The target is a putative zinc ribbon domain-containing protein from an unclassified member of the Bacteroidota. Its binding site combines a largely hydrophobic helical surface, edged with charged residues, and neighboring loops.

Target sequence: MEKQICQSCGITLTEENKGLNADKSQNEEYCHYCFNYGEFTEPKMTLDLQIKKLSEMAISNFNLSEDEALTMAKKTLPKLKRWQH

The binder is a nanobody with three antigen-binding loops, CDR1 to CDR3, and starts as: QVQLVETGGGLVQTGGSLRLSCKASGRTSSIFYVGWFRQAPGKERDFVAKINWDLGSTTYADSVKGRFTISRDNASNMVYLLMNNLKPEDTAVYYCAALSLLGGGSKGPNDFAYWGQGTQVTVSS

Predicted structure:
Amino acid sequence: MEKQICQSCGITLTEENKGLNADKSQNEEYCHYCFNYGEFTEPKMTLDLQIKKLSEMAISNFNLSEDEALTMAKKTLPKLKRWQH
Amino acid sequence: QVQLVETGGGLVQTGGSLRLSCKASGRTSSIFYVGWFRQAPGKERDFVAKINWDLGSTTYADSVKGRFTISRDNASNMVYLLMNNLKPEDTAVYYCAALSLLGGGSKGPNDFAYWGQGTQVTVSS
């Protein structure tokens, strides 16, 4: 089976990390770090802030330049459902 | 997910050469960068080299420029580190790592680096 991706932060969804809907069933689009009991855990998170967080990880942990990190994050995160309106 | 397997480590004399290989498998279309890092006993893990997966552009740590070459073969999902003119200070465990988004797998938010198990390189005097 093709694995699904959290439509907020981009991690691979597993049976263990899926978020929960309001009725406590498993959500098939968002992970539990981003979504719990029918709500986003950080409802004020913005695409710009998520881009910044991903960029900082890439610079710190993978030796990307700032330009490389921003280019990568801006190419990938806006494709996720949460950020597409 | 992306999985990485390193091969090619071993014992080599000063001045010698080794080529490390890294086979990427899984959702390789999600890879943005592949890099080599190394860790000597009692030291922090150091950057060695990276390559942009799609564009092929490379970056090297100053300590290895002119001696090491990173390259890729995207048809076989292989990344190589050719190490020439090896010195005892190059002795370390070498790790292949991928920065992979959107289906590469993760242990939590903002945890998108995937690491191989490492391969030992020992350069004798």

Residues are numbered sequentially along each chain, not by an antibody scheme. Every structure and change in binding described here is computed rather than measured. Each trial mutates the working design, the best one so far.

## Trial 1: S106K

The binder's Ser106, in CDR3, grazes target Ile11 and Thr12. When S106K is modeled, the complex is greatly destabilized, and the mutation is dropped. The variant cannot be placed reliably on the target, so a lack of room for lysine is only a guess.

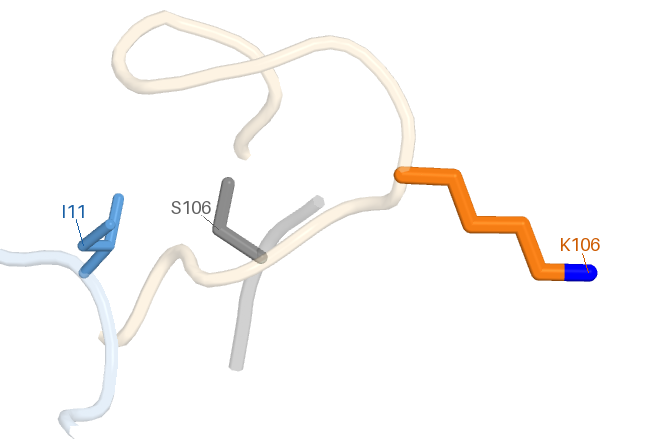
S106K is overlaid on the earlier design's pose, with the old side chain gray, the new one orange and target Ile11 blue. Here and below, any dashes link polar atoms that lie close in one sampled model; the discussion ignores those that don't recur across predictions.

## Trial 2: F112N

Phe112 in CDR3 rests against target Gly10, Ile11, Leu54 and Met57. According to the structural model, F112N decreases binding, so phenylalanine stays. Asparagine only brushes these residues, and is probably too short and polar to cover this nonpolar patch.

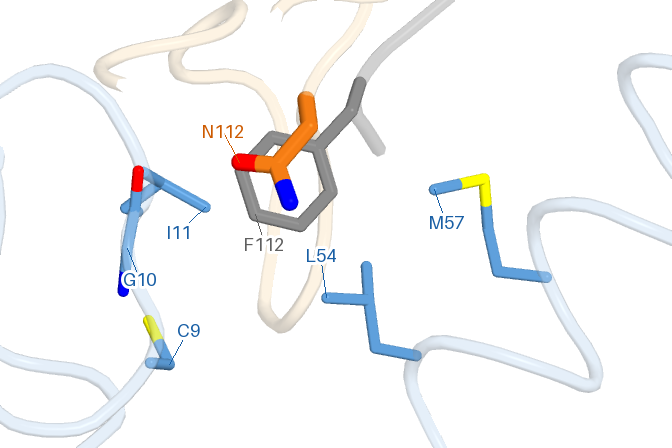
F112N is shown with target Cys9, Gly10, Ile11, Leu54 and Met57.

## Trial 3: F32D+D54E

Phe32 in CDR1 lies against target Met72, while Asp54 in CDR2 just reaches target Lys75. The predicted interaction benefits, and F32D+D54E joins the working design.

Asp32 still contacts Met72, Glu54 forms a salt bridge with Lys75, and binder Tyr33 gains contact with Met72. Glutamate's extra carbon plausibly brings the opposite charges together, though neither mutation is tested alone.

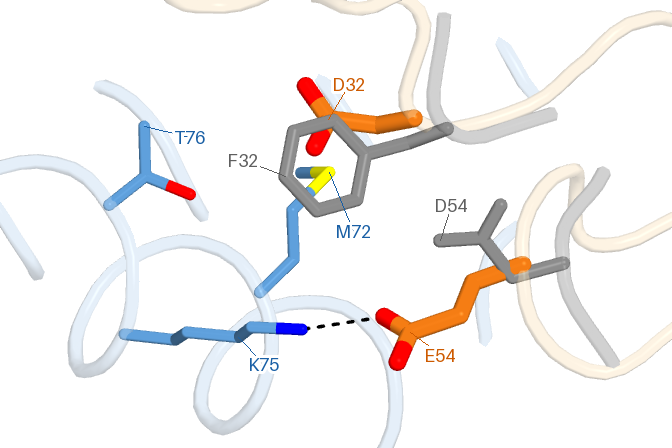
F32D+D54E is shown with target Met72, Lys75 and Thr76.

## Trial 4: L102Y+F112V

In CDR3, Leu102 nestles among target Met1, Ile5, Thr76 and Leu80, and Phe112 now leans on target Leu54. Set against the working design, L102Y+F112V is far inferior in predicted binding and is discarded.

Tyr102 keeps only Thr76, Val112 makes slight contact, and CDR3 loses backbone hydrogen bonds to the target. Tyrosine may be too bulky, valine too short, or both.

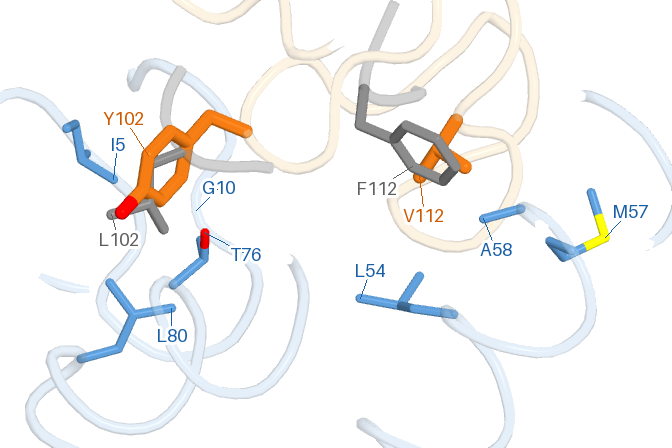
L102Y+F112V is shown with target Ile5, Leu54, Met57, Thr76 and Leu80.

## Trial 5: K107F+F112I

In CDR3, Lys107 hydrogen-bonds through its backbone to target Tyr33, and Phe112 contacts target Leu54. The modeled grip of K107F+F112I neither tightens nor loosens appreciably, so the working design stands.

Phe107 keeps the backbone bond, which needs no particular side chain. Ile112 settles against target Met57 and Ala58, apparently a fair hydrophobic substitute for the ring.

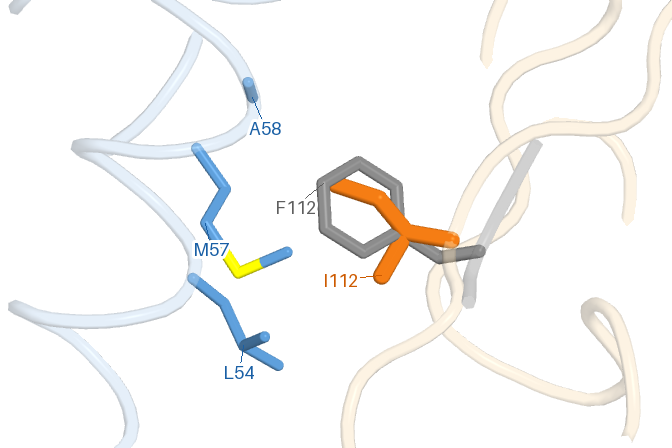
F112I is shown with target Leu54, Met57 and Ala58.

## Trial 6: R27N+E54R

Arg27 in CDR1 and Glu54 in CDR2 form salt bridges with target Glu2 and Lys75, respectively. The computed outcome of R27N+E54R is an essentially unchanged complex, and the pair is not adopted.

Neither new residue holds a lasting contact. These bridges may contribute little, as is common where water competes for charged groups.

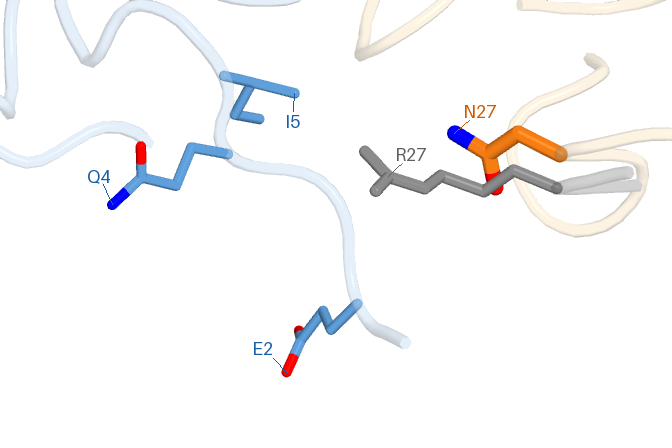
R27N is shown with target Glu2, Gln4 and Ile5.

## Trial 7: L102N

This mutation alters only CDR3's Leu102, which contacts target Met1, Ile5, Thr76 and Leu80. When L102N is modeled, the complex is strongly destabilized, so leucine remains.

Asparagine merely skims the surface, and neighboring binder Gly103 loses its backbone hydrogen bond to target Gly10. Since asparagine is roughly leucine's shape, the loss points to a need for nonpolar character here.

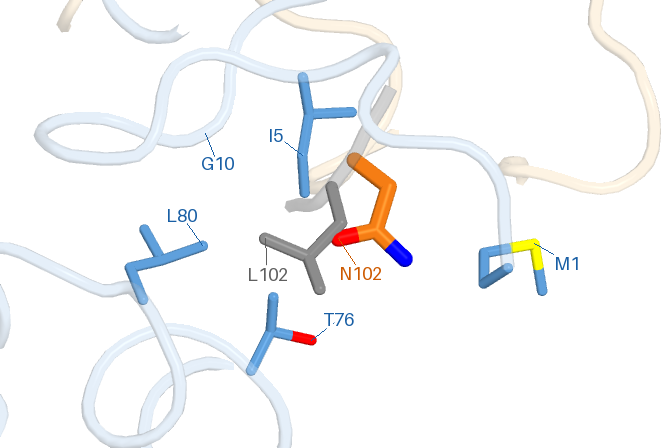
L102N is shown with target Met1, Ile5, Gly10, Thr76 and Leu80.

## Trial 8: F112K

CDR3's Phe112, lying against target Leu54, becomes lysine. According to the structural model, F112K increases binding, and it is carried forward.

Lys112 runs along target Leu54 and Met57 and hydrogen-bonds to the backbone of target Cys9. Its carbon chain probably supplies the nonpolar contact that asparagine could not, while its amine adds a bond unavailable to phenylalanine or isoleucine.

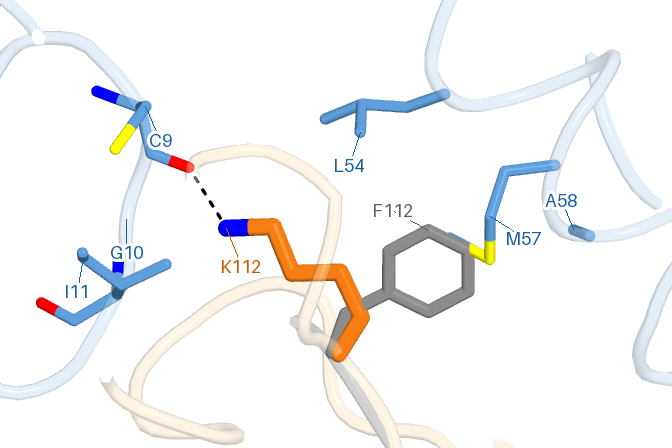
F112K is shown with target Cys9, Gly10, Ile11, Leu54, Met57 and Ala58.

## Trial 9: V34D+A97K

Val34 in CDR1 lightly touches target Phe62, and Ala97 in CDR3 sits against it. The predicted interaction suffers severely with V34D+A97K, and both mutations are dropped.

No dependable bound arrangement emerges. Burying charge or crowding the aromatic ring could be responsible, but the two mutations cannot be separated.

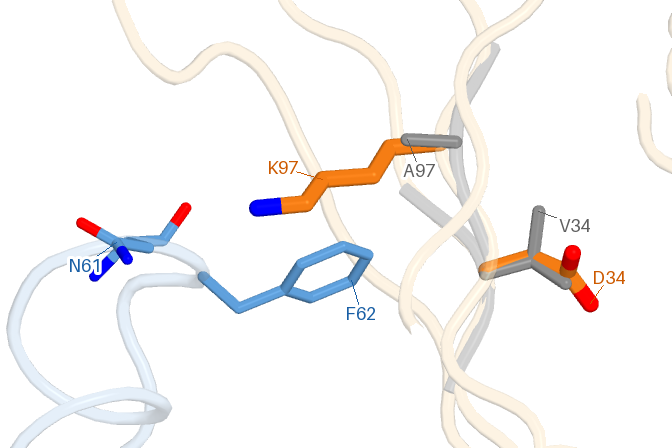
V34D+A97K is overlaid on the earlier design's pose beside target Asn61 and Phe62.

## Trial 10: L99Y+K112S

In CDR3, Leu99 contacts target Met57, Phe62, Leu64 and Met72, while Lys112 engages target Cys9, Leu54 and Met57. Compared with the working design, L99Y+K112S has inferior predicted binding and is set aside.

Tyr99 hydrogen-bonds to the backbone of target Ala58 but gives up Met57 and Leu64, and Ser112 has no stable partner. Lost packing at either position could explain the decline.

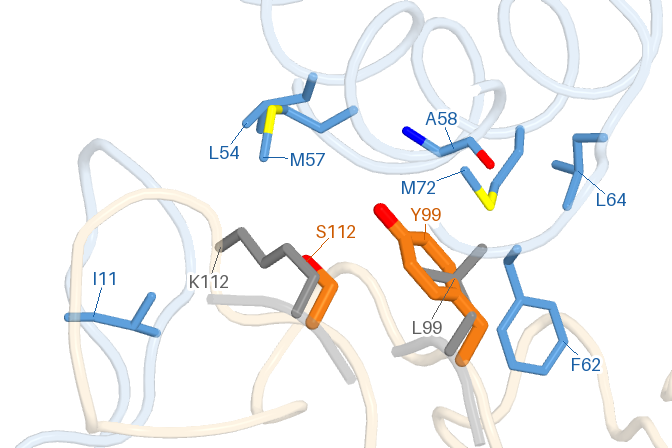
L99Y+K112S is shown with target Leu54, Met57, Ala58, Phe62, Leu64 and Met72.

## Trial 11: T58A+Y114E

Thr58 in CDR2 has no persistent target contact, and Tyr114 in CDR3 only grazes target Thr12. The modeled grip of T58A+Y114E tightens, making this the working design.

Neither new residue steadily touches the target. Binder Ala113 gains contact with target Phe62, while binder residues 105 to 107 lose backbone hydrogen bonds. These shifts do not clearly explain the gain.

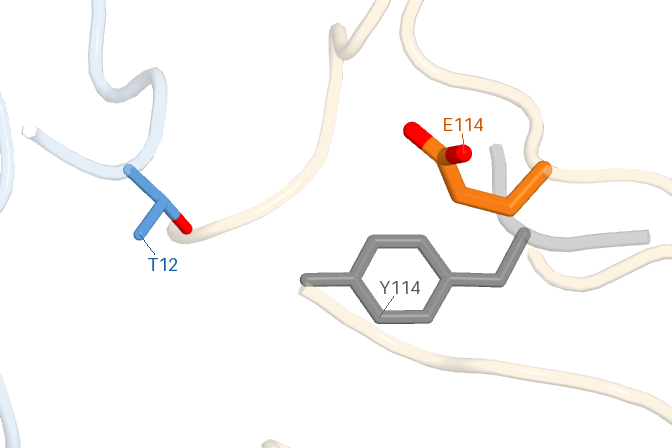
Y114E is shown with target Thr12.

## Trial 12: V34E+A98T

Val34 in CDR1 and Ala98 in CDR3 both brush target Phe62. In the prediction, V34E+A98T leaves the complex about as stable as before, and it is not kept.

Both replacements remain marginal to Phe62. Position 34 can apparently accept a negative charge, which casts suspicion on A97K in trial 9, although aspartate and glutamate need not behave alike.

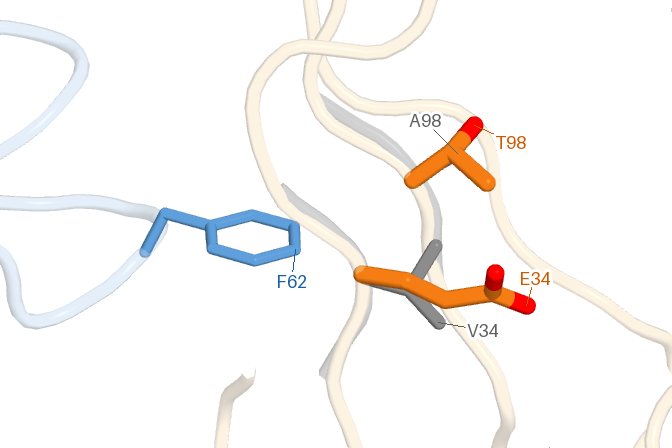
V34E+A98T is shown with target Phe62.

## Trial 13: G35V+K50S

Gly35 in CDR1 just meets target Phe62. Lys50 in CDR2 lies along target Asn63 and Leu64, hydrogen-bonds to the Asn63 backbone and pairs with target Glu68. When G35V+K50S is modeled, the complex is destabilized, so the working design stands.

Ser50 holds none of those contacts. Val35 presses against Phe62 while binder Tyr33 and Ala97 lose it, suggesting that the added bulk displaces them.

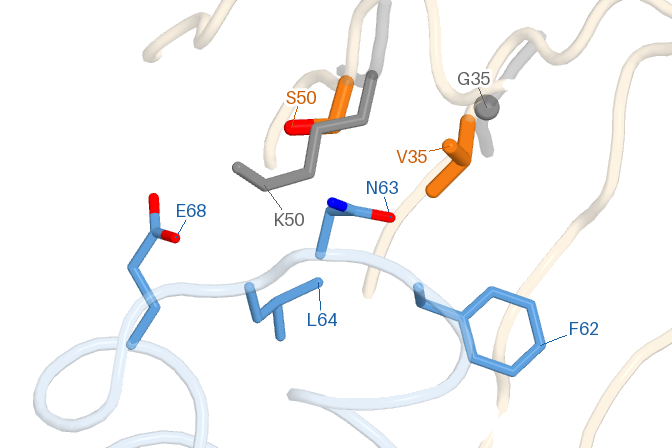
G35V+K50S is shown with target Phe62, Asn63, Leu64 and Glu68.

## Trial 14: S29N+K50T

Ser29 in CDR1 grazes target Glu2, and CDR2's Lys50 engages target Asn63, Leu64 and Glu68. According to the structural model, S29N+K50T leaves binding about the same, and it is not adopted.

Asn29 makes no lasting contact, and Thr50 trades lysine's partners for target Phe62. Lys50 thus appears replaceable. The loss in trial 13 may reflect Val35, or serine's failure to offer compensating contact.

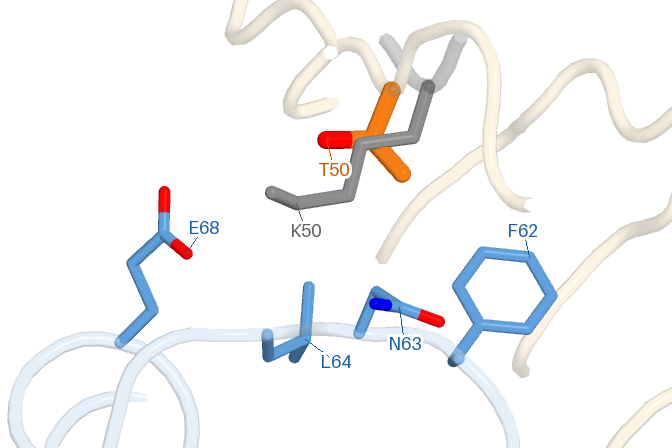
K50T is shown with target Phe62, Asn63, Leu64 and Glu68.

## Trial 15: S30D+A98N

Ser30 in CDR1 has no regular target partner, and Ala98 in CDR3 lightly touches target Phe62. The predicted interaction suffers greatly with S30D+A98N, which is discarded.

Neither new residue engages the target. Binder Tyr33 shifts from target Phe62 and Met72 to Glu68, and target Lys75 switches from binder Glu54 to Asp32. The damage may be indirect, through altered loop shape.

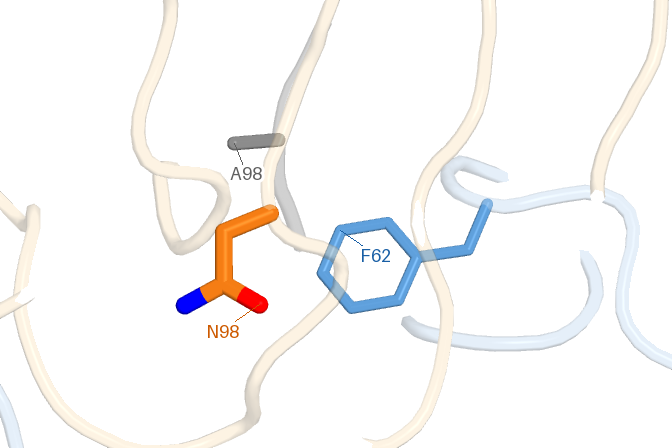
A98N is shown with target Phe62.

## Trial 16: E54D+K112F

This pair restores two starting residues. Glu54 in CDR2 pairs with target Lys75, and Lys112 in CDR3 contacts target Cys9, Leu54 and Met57. Set against the working design, E54D+K112F is far inferior in predicted binding and is dropped.

Asp54 keeps the salt bridge, and Phe112 covers target Leu54, Met57 and Ala58 but cannot hydrogen-bond to Cys9. Together with trial 8, this makes the lost lysine the likelier cause.

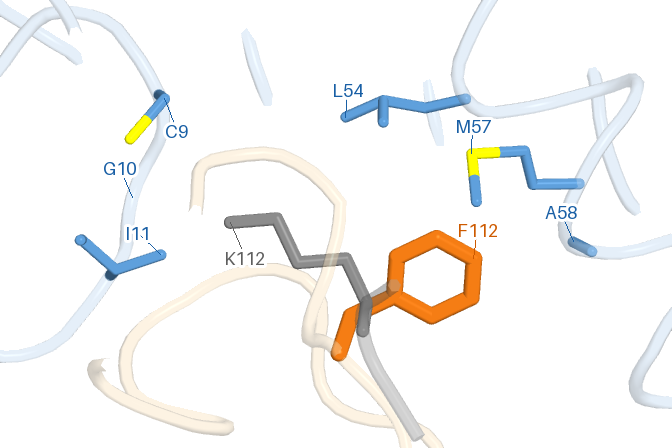
K112F is shown with target Cys9, Gly10, Ile11, Leu54, Met57 and Ala58.

## The resulting design

The best design comes from trial 11 and carries F32D+D54E+T58A+F112K+Y114E. It is predicted to bind far better than the starting nanobody, with a confidently modeled interface.

Final sequence: QVQLVETGGGLVQTGGSLRLSCKASGRTSSIDYVGWFRQAPGKERDFVAKINWELGSATYADSVKGRFTISRDNASNMVYLLMNNLKPEDTAVYYCAALSLLGGGSKGPNDKAEWGQGTQVTVSS

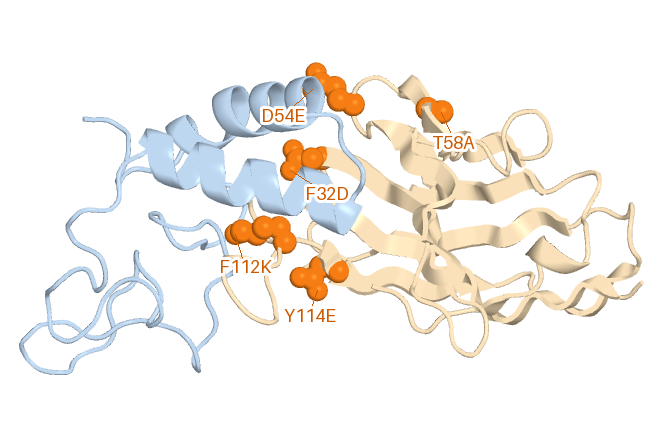
The final complex shows the target in pale blue and the binder in pale orange, with mutated side chains as orange spheres.

## What this target wants

The predictions favor a hydrophobic core supplied by CDR3. Binder Leu99 and Leu101 cover the surface around target Met72, while Leu102 fits among target Ile5, Thr76 and Leu80, where a polar replacement is very costly. At binder position 112, lysine does best among the residues tried, apparently by combining a long nonpolar stem with a tip that bonds to the target backbone. Short polar residues there are disfavored.

Around target Phe62, the predictions favor keeping binder Tyr33 and the small Gly35, Ala97 and Ala98. Valine at 35, lysine at 97, asparagine at 98 and tyrosine at 99 or 102 are best avoided, though each is tested only in a pair.

The salt bridges from binder positions 27, 50 and 54 look more negotiable. Asp32 with Glu54, and Ala58 with Glu114, are favored as pairs, the latter without any steady contact of its own.